A site that mixes oily side chains with acidic ones poses a chemical problem: a binder must cover the nonpolar surface without leaving nearby carboxylates and backbone groups short of partners. Cytochrome b5 from Schizophora offers such a site, built mostly from helices and loops, and the binder here is an 85-residue minibinder.

Target sequence: MSKEISLATVKEHNKPNDLWLIIDNRVYDVTKFLLEHPGGEDSLLEVAGRDGTKEFNDVGHSSEAREILKKFYIGDLAAEDIAKKKGPISATPTEANQETAAAPKQCCILH

Starting binder: SRRRMIRMAKRLLDYIDRFLKRPSKRLARKIRRTMRRMYRRAKVKKLRRMLRRISRRLKKRPYSPEILKELKHQINLYLLFMIPN

In silico complex, binder last:
């Protein structure tokens, strides 16, 4: 089973000597990286103990950066916390009965 | 600002990737020019030290793939967890 880590647990790790963060629903321990980060500690401390996915994606990282990121991985954000970020899943069957314009067009596409 | 530094770092990565695929004097010049621009604006000692160290090595071996790959690695480390603002 993959290790799941709650958002509440991640929030407790927000100190320079104990620093976790979330990117794309994955939890990373970057404590050892903090002192070696070429950008300095302040940037990392701004996302400490929270979800930094938006900030991470705004940079537009390379595949090499994502490979480096894997070295800090410690677990996945708990499923209930992931659901809160998206709200109820729109793809659930209940959204299929929304009568906005999309449903009629879907029927036309089938033929 | 951090946003400007991020833009320069990403351009530097692009120039390095292009150089590693097809080396040219023009790309080598762009790489060094971008490093100088980042150095001038850098406020963090670690970034300035890294840029100076690699620049010194590139002065000796301007087209070294090994040095450019290390630069690419360090710039990716720099960008990792930078906060645009």

Every structure and outcome below reflects how a computer model sees the interface, and none is a laboratory measurement. Each round makes substitutions in the best design so far and is judged against it.

## Round 1: position 2

The binder's Arg2, in helix 1, forms a salt bridge with the target's Glu46. The substitution p.Arg2Leu is predicted to impair binding and is dropped. Leucine makes no lasting contact. The lost charge pair may contribute, though that does not make it indispensable.

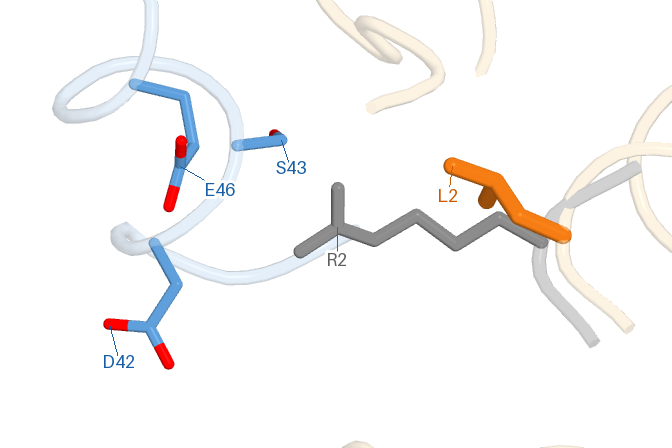
Close-up of p.Arg2Leu near the target's Asp42, Ser43 and Glu46, with the old side chain gray, the new one orange and target residues blue. Only one of the repeated predictions is pictured each time, with dashes for its possible hydrogen bonds; some don't hold up in repeat predictions, and the text doesn't count them.

## Round 2: position 6

Also in helix 1, p.Ile6Thr replaces a side chain resting on the target's Val59. The predicted effect is negative, so isoleucine stays. Threonine only grazes Val59, probably because it is shorter and more polar, and the binder's Tyr78, Met82 and Pro84 lose contacts too.

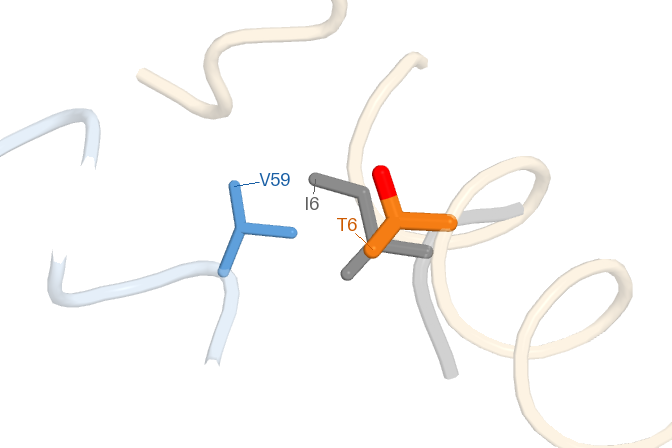
The substitution p.Ile6Thr beside the target's Val59.

## Round 3: positions 72, 78 and 84

This round combines p.Lys72Val, p.Tyr78Phe and p.Pro84Phe. In helix 4, Lys72 pairs with the target's Glu64, while Tyr78 lies against Pro38 and Gly39 and hydrogen-bonds through backbone to His37. Pro84, in the tail, touches the target's Glu55 and Val59.

The set is predicted to impair binding severely and is discarded. No reliable bound arrangement emerges, so the cause cannot be traced to any one change.

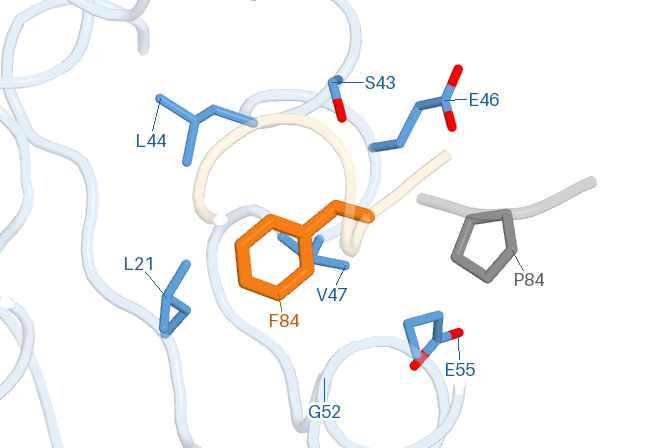
The substitution p.Pro84Phe, overlaid on the earlier design's pose, near the target's Leu44, Val47 and Glu55.

## Round 4: position 46

In helix 3, the binder's Lys46 hydrogen-bonds to the backbone of the target's Leu35. With p.Lys46Arg the predicted effect is positive, and this becomes the best design so far.

Arginine bonds to the target's backbone at Leu34, Leu35 and His37, lies against Leu35 and Pro38, and forms a salt bridge with Glu41. Its broad guanidinium group can donate hydrogen bonds in several directions at once, which likely suits this cluster of acceptors.

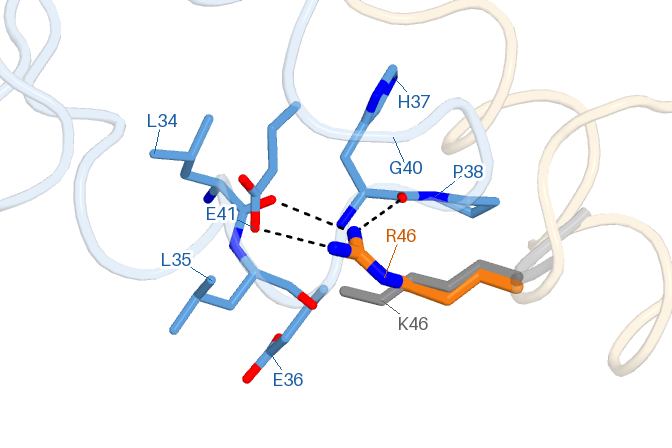
The substitution p.Lys46Arg among the target's Leu34, Leu35, His37, Pro38 and Glu41.

## Round 5: positions 2, 46 and 83

Next come p.Arg2Phe, p.Arg46Asp and p.Ile83Leu. Arg2 touches the target's Ser43 and Glu46, Arg46 holds the network just described, and Ile83 in the tail meets the target's Ser43, Val47 and Glu55.

The predicted effect is strongly negative, and none is kept. The model cannot place this binder with confidence. Aspartate could be repelled by the target's Glu41, but its share is not isolated.

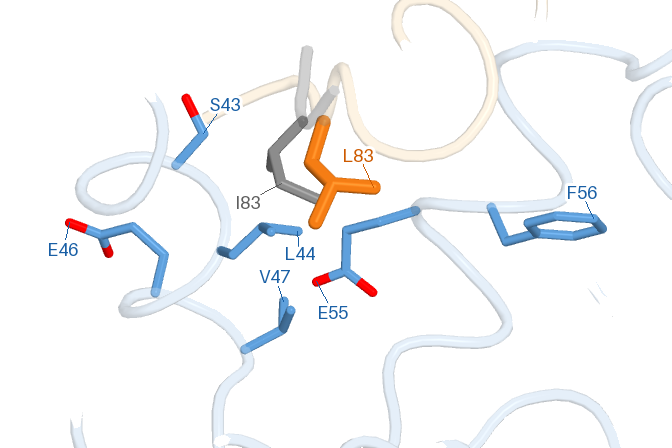
The substitution p.Ile83Leu near the target's Ser43, Val47 and Glu55.

## Round 6: position 77

The substitution p.Leu77Lys alters a helix 4 residue that contacts the target's Phe33, Pro38 and Ile68, with a backbone hydrogen bond to His37. It is predicted to improve binding and is carried forward.

Lysine retains Phe33, Pro38 and the backbone bond, and adds a salt bridge to the target's Glu36. The binder's Leu80 also gains contact with Phe33. Lysine's hydrocarbon stem probably does much of leucine's job while its charged tip reaches the acid.

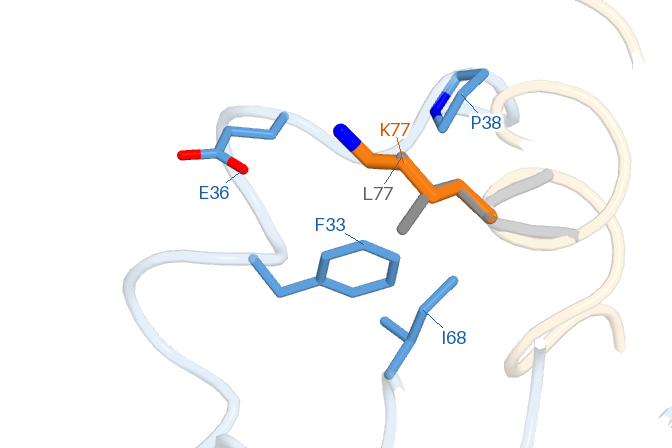
The substitution p.Leu77Lys with the target's Phe33, Glu36, Pro38 and Ile68.

## Round 7: positions 2, 47 and 83

Here p.Arg2Glu, p.Leu47Gln and p.Ile83Leu arrive together. Arg2 pairs with the target's Glu46, Leu47 in helix 3 bonds backbone to backbone with Pro38, and Ile83 contacts Ser43, Val47 and Glu55.

The combination is predicted to impair binding greatly and is set aside. Glu2 finds no steady partner, Gln47 preserves the backbone bond, and Leu83 keeps only the target's Glu55. A looser tail may matter, though the changes cannot be separated.

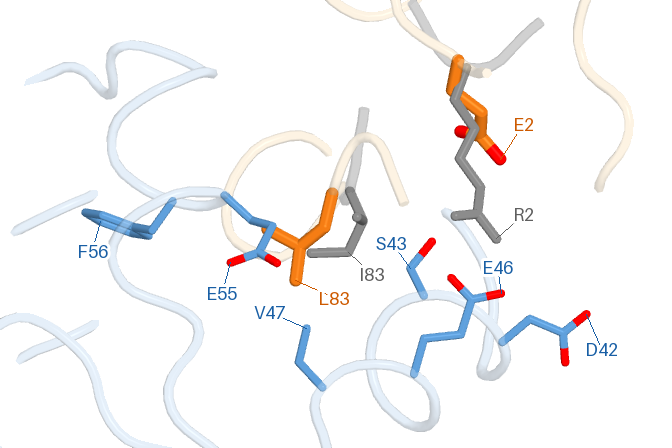
The substitutions p.Ile83Leu and p.Arg2Glu near the target's Ser43, Glu46, Val47 and Glu55.

## Round 8: positions 2, 73 and 82

The substitutions are p.Arg2His, p.His73Arg and p.Met82Tyr. Arg2 pairs with the target's Glu46, His73 in helix 4 bonds to Glu64 and leans on Ile68, and Met82 in the tail rests on His37.

A large negative effect is predicted, so all are dropped. His2 has no stable contact, and Arg73 and Tyr82 merely brush the target. The bulkier residues may fit poorly, outweighing contacts gained elsewhere.

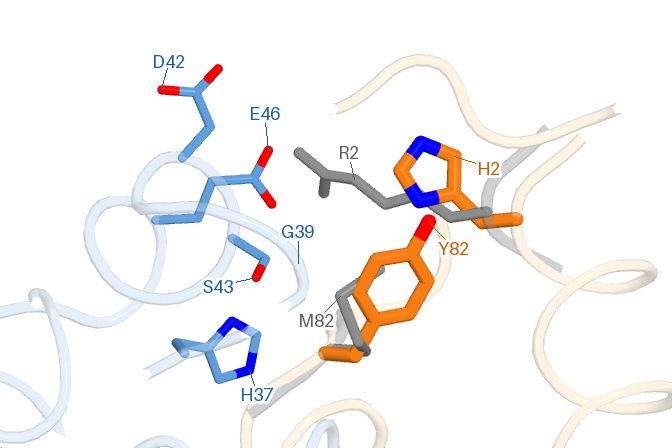
The substitutions p.Met82Tyr and p.Arg2His near the target's His37, Ser43 and Glu46.

## Round 9: positions 2, 27 and 61

This round joins p.Arg2Glu, p.Leu27Ala and p.Arg61Glu. Arg2 pairs with the target's Glu46, whereas the binder's Leu27 (helix 2) and Arg61 (a loop) have no steady target contact.

Together they are predicted to improve binding, and all three enter the best design so far. None of the new residues touches the target consistently. The binder's Pro84 gains the target's Asp58, while Ile83 loses its backbone bond to Ser43. These contacts do not explain the gain, but the Arg2 salt bridge is evidently dispensable in this combination.

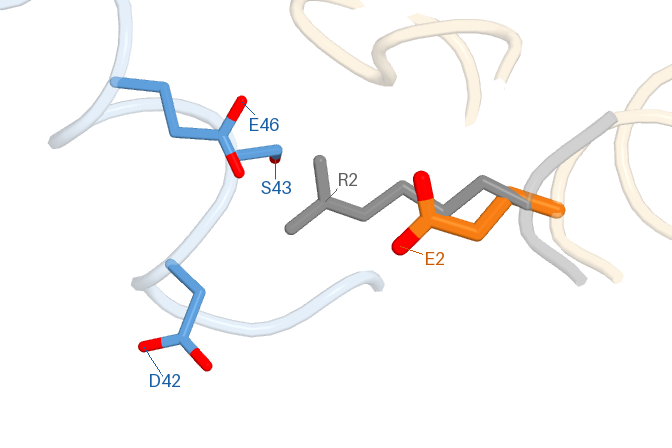
The substitution p.Arg2Glu near the target's Asp42, Ser43 and Glu46.

## Round 10: position 46

The substitution p.Arg46Lys restores the starting residue where arginine engages the target's Leu34, Leu35, His37, Pro38 and Glu41. It is predicted to impair binding, so arginine remains. Lysine bonds to the Leu35 backbone and touches Pro38 but misses Glu41. As in round 4, the shape of the cation seems to count as well as its charge.

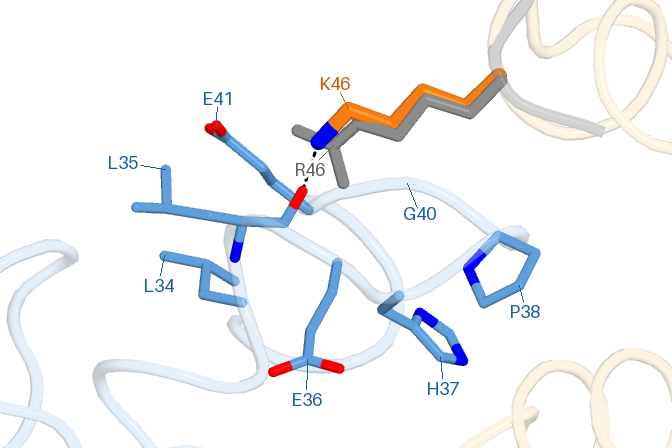
The substitution p.Arg46Lys among the target's Leu34, Leu35, His37, Pro38 and Glu41.

## Round 11: positions 10, 78 and 81

Now p.Lys10Glu, p.Tyr78Ala and p.Phe81Met are made together. Lys10 in helix 1 bonds to the target's backbone at Val59 and Gly60, and Tyr78 covers Pro38 and Gly39. Phe81, in the tail, sits among the target's Leu21, Ile23, Val30, Phe33, Leu44 and Leu69.

The predicted effect is sharply negative, and the set is discarded. No trustworthy complex is obtained. Losing a hydrogen-bond donor and both rings could each contribute.

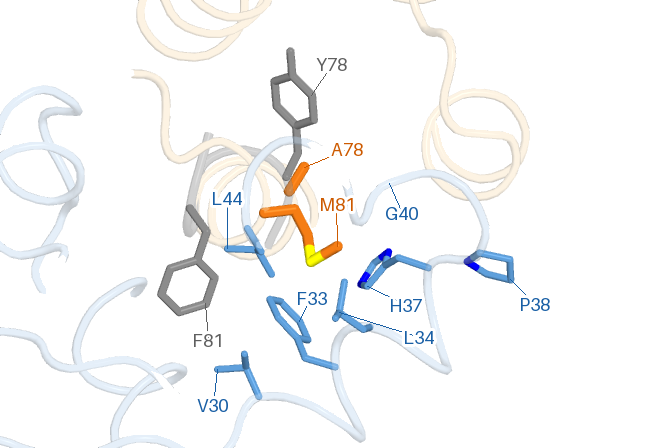
The substitutions p.Phe81Met and p.Tyr78Ala near the target's Val30, Phe33, Pro38 and Leu44.

## Round 12: position 44

The binder's Val44, in a loop, lies against the target's Gly39. The substitution p.Val44Phe is predicted to impair binding substantially and is not kept. Phenylalanine still touches Gly39, as Met82 now does, but the binder's Arg46 loses its bond to the target's Leu34. The ring may be too bulky here, disturbing the arginine nearby.

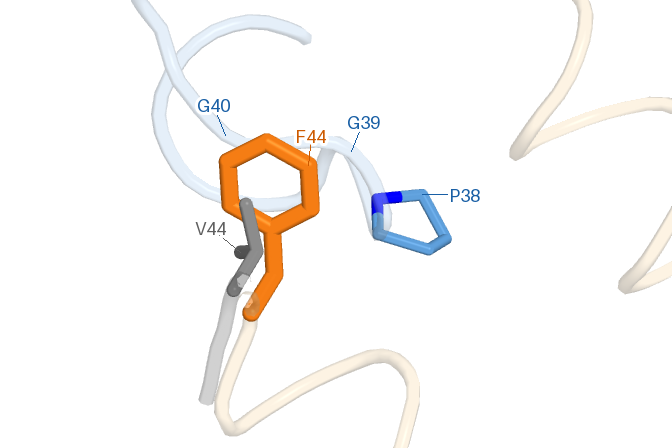
The substitution p.Val44Phe beside the target's Pro38, Gly39 and Gly40.

## Round 13: positions 47, 77 and 83

This variant carries p.Leu47Phe, p.Lys77Met and p.Ile83Pro. Leu47 bonds through backbone to the target's Pro38, and Lys77 contacts Phe33, Pro38 and Ile68 while pairing with Glu36. Ile83 now touches the target's Ser43, Glu46 and Glu55.

The predicted effect is negative and large, so none is adopted. Phe47 adds packing on Pro38, but Met77 loses Glu36 and Ile68, and Pro83 retains only Ser43. The binder's His73 and Asn76 also stop bonding to the target's Glu64. These losses may well add up.

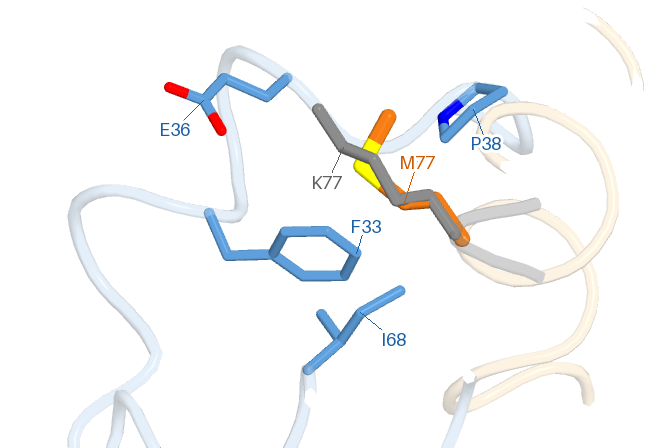
The substitution p.Lys77Met with the target's Phe33, Glu36, Pro38 and Ile68.

## Round 14: position 77

Made alone, p.Lys77Ile replaces the lysine spanning the target's nonpolar patch and Glu36. It is predicted to impair binding markedly, and lysine stays. Isoleucine touches Pro38 and Ile68 but loses Glu36 and Phe33, while the binder's Leu80 gives up Phe33 and its backbone bond to His37. Taken with leucine and methionine, this suggests that hydrophobic contact serves best here when joined to a positive charge.

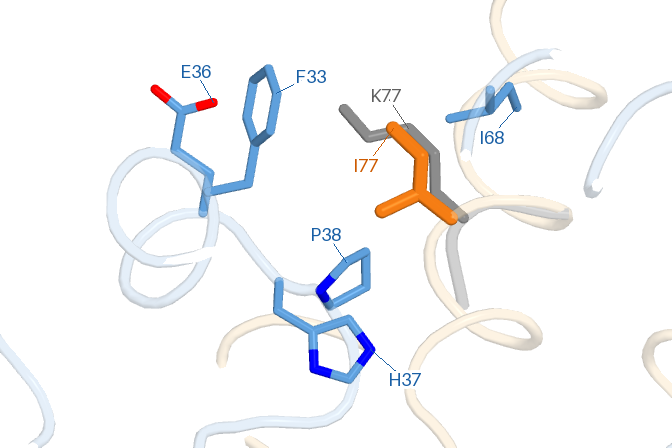
The substitution p.Lys77Ile with the target's Phe33, Glu36, His37, Pro38 and Ile68.

## Round 15: position 82

The substitution p.Met82Lys changes the tail residue resting on the target's His37. Its predicted effect is strongly negative, so methionine is retained. Lysine leaves His37 and hydrogen-bonds to the target's Ser43 instead. That bond probably cannot repay the lost packing, which tyrosine also largely gives up in round 8.

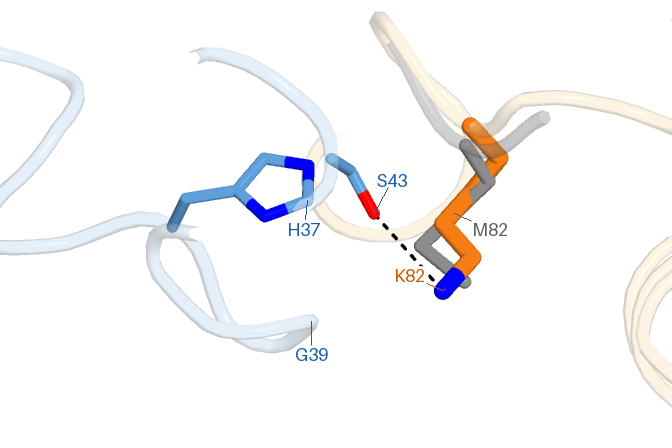
The substitution p.Met82Lys near the target's His37, Gly39 and Ser43.

## Round 16: positions 10, 79 and 81

Here p.Lys10Tyr, p.Leu79Asn and p.Phe81Val are combined. Lys10 bonds to the target's Val59 and Gly60 backbone, Leu79 in helix 4 touches Val59, and Phe81 occupies the hydrophobic pocket.

The set is predicted to impair binding severely and is dropped. Its placement on the target is too uncertain to read. Valine could underfill the pocket, but Phe81 is never changed alone.

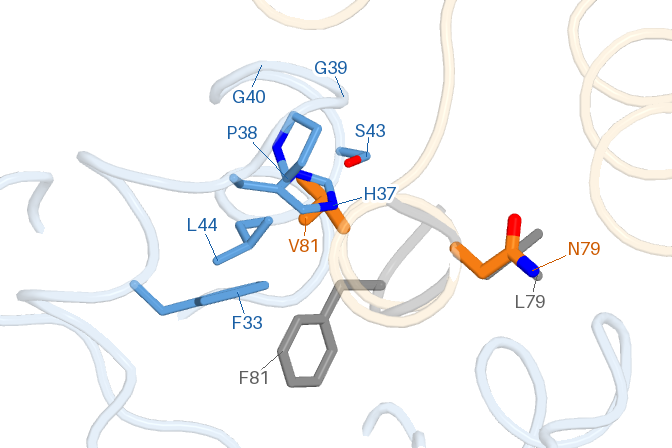
The substitutions p.Phe81Val and p.Leu79Asn, overlaid on the earlier design's pose, near the target's Phe33, His37 and Leu44.

## Round 17: position 46

With p.Arg46Ile, a hydrocarbon replaces the binder's link to the target's Glu41 and the Leu34 and His37 backbone. The predicted effect is heavily negative, and arginine stays. Isoleucine rests on His37 and Pro38, while the binder's Val44 and Leu47 lose hold of the same target loop. A side chain without donors or charge apparently cannot anchor this region.

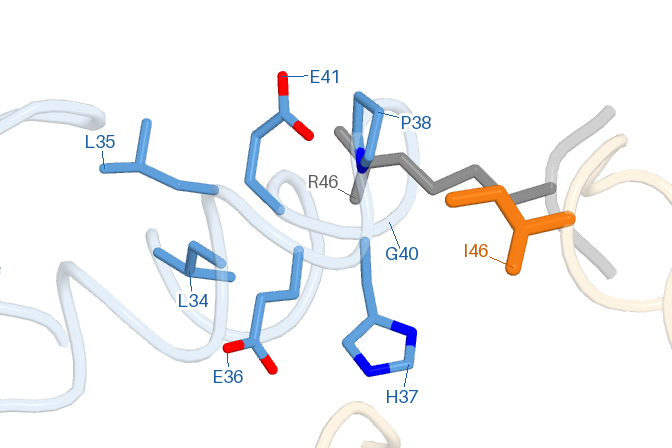
The substitution p.Arg46Ile among the target's Leu34, Leu35, His37, Pro38 and Glu41.

## The resulting design

The overall best comes from round 9 and carries p.Arg2Glu, p.Leu27Ala, p.Lys46Arg, p.Arg61Glu and p.Leu77Lys. It is predicted to bind far better than the start, with a confidently modelled interface.

Final binder: SERRMIRMAKRLLDYIDRFLKRPSKRAARKIRRTMRRMYRRAKVKRLRRMLRRISRRLKKEPYSPEILKELKHQINKYLLFMIPN

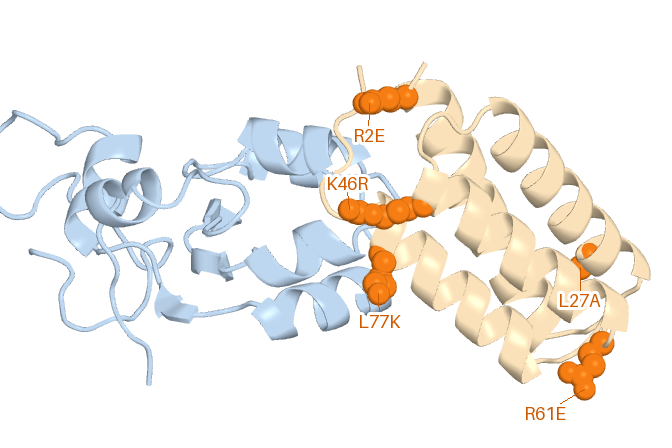
The whole final complex, with the target pale blue, the binder pale orange and side chains that differ from the start as orange spheres.

## What this target wants

The predictions favor long cations placed where they can both pack and pair. Arginine at binder position 46 reaches the target's Glu41 and nearby backbone, and lysine at 77 crosses Phe33 and Pro38 to meet Glu36. Single substitutions support both choices. They also favor isoleucine over threonine at 6, valine over phenylalanine at 44, and methionine over lysine at 82.

Helix 4 and the tail carry much of the remaining interface. The binder's Leu80 and Phe81 supply a hydrophobic center, flanked by Tyr78, Leu79, Ile83 and Pro84. The binder's His73 and Asn76 bond to the target's Glu64, and Lys10 to its backbone at Val59 and Gly60. These positions are changed only in groups or not at all, so their individual preferences are less certain.

The predictions argue against purely nonpolar residues at binder positions 46 and 77, bulk at 44, and trading snug packing for polarity at 6 or 82. Positive charge is favored in particular places rather than everywhere, since the best design also exchanges two arginines for glutamates.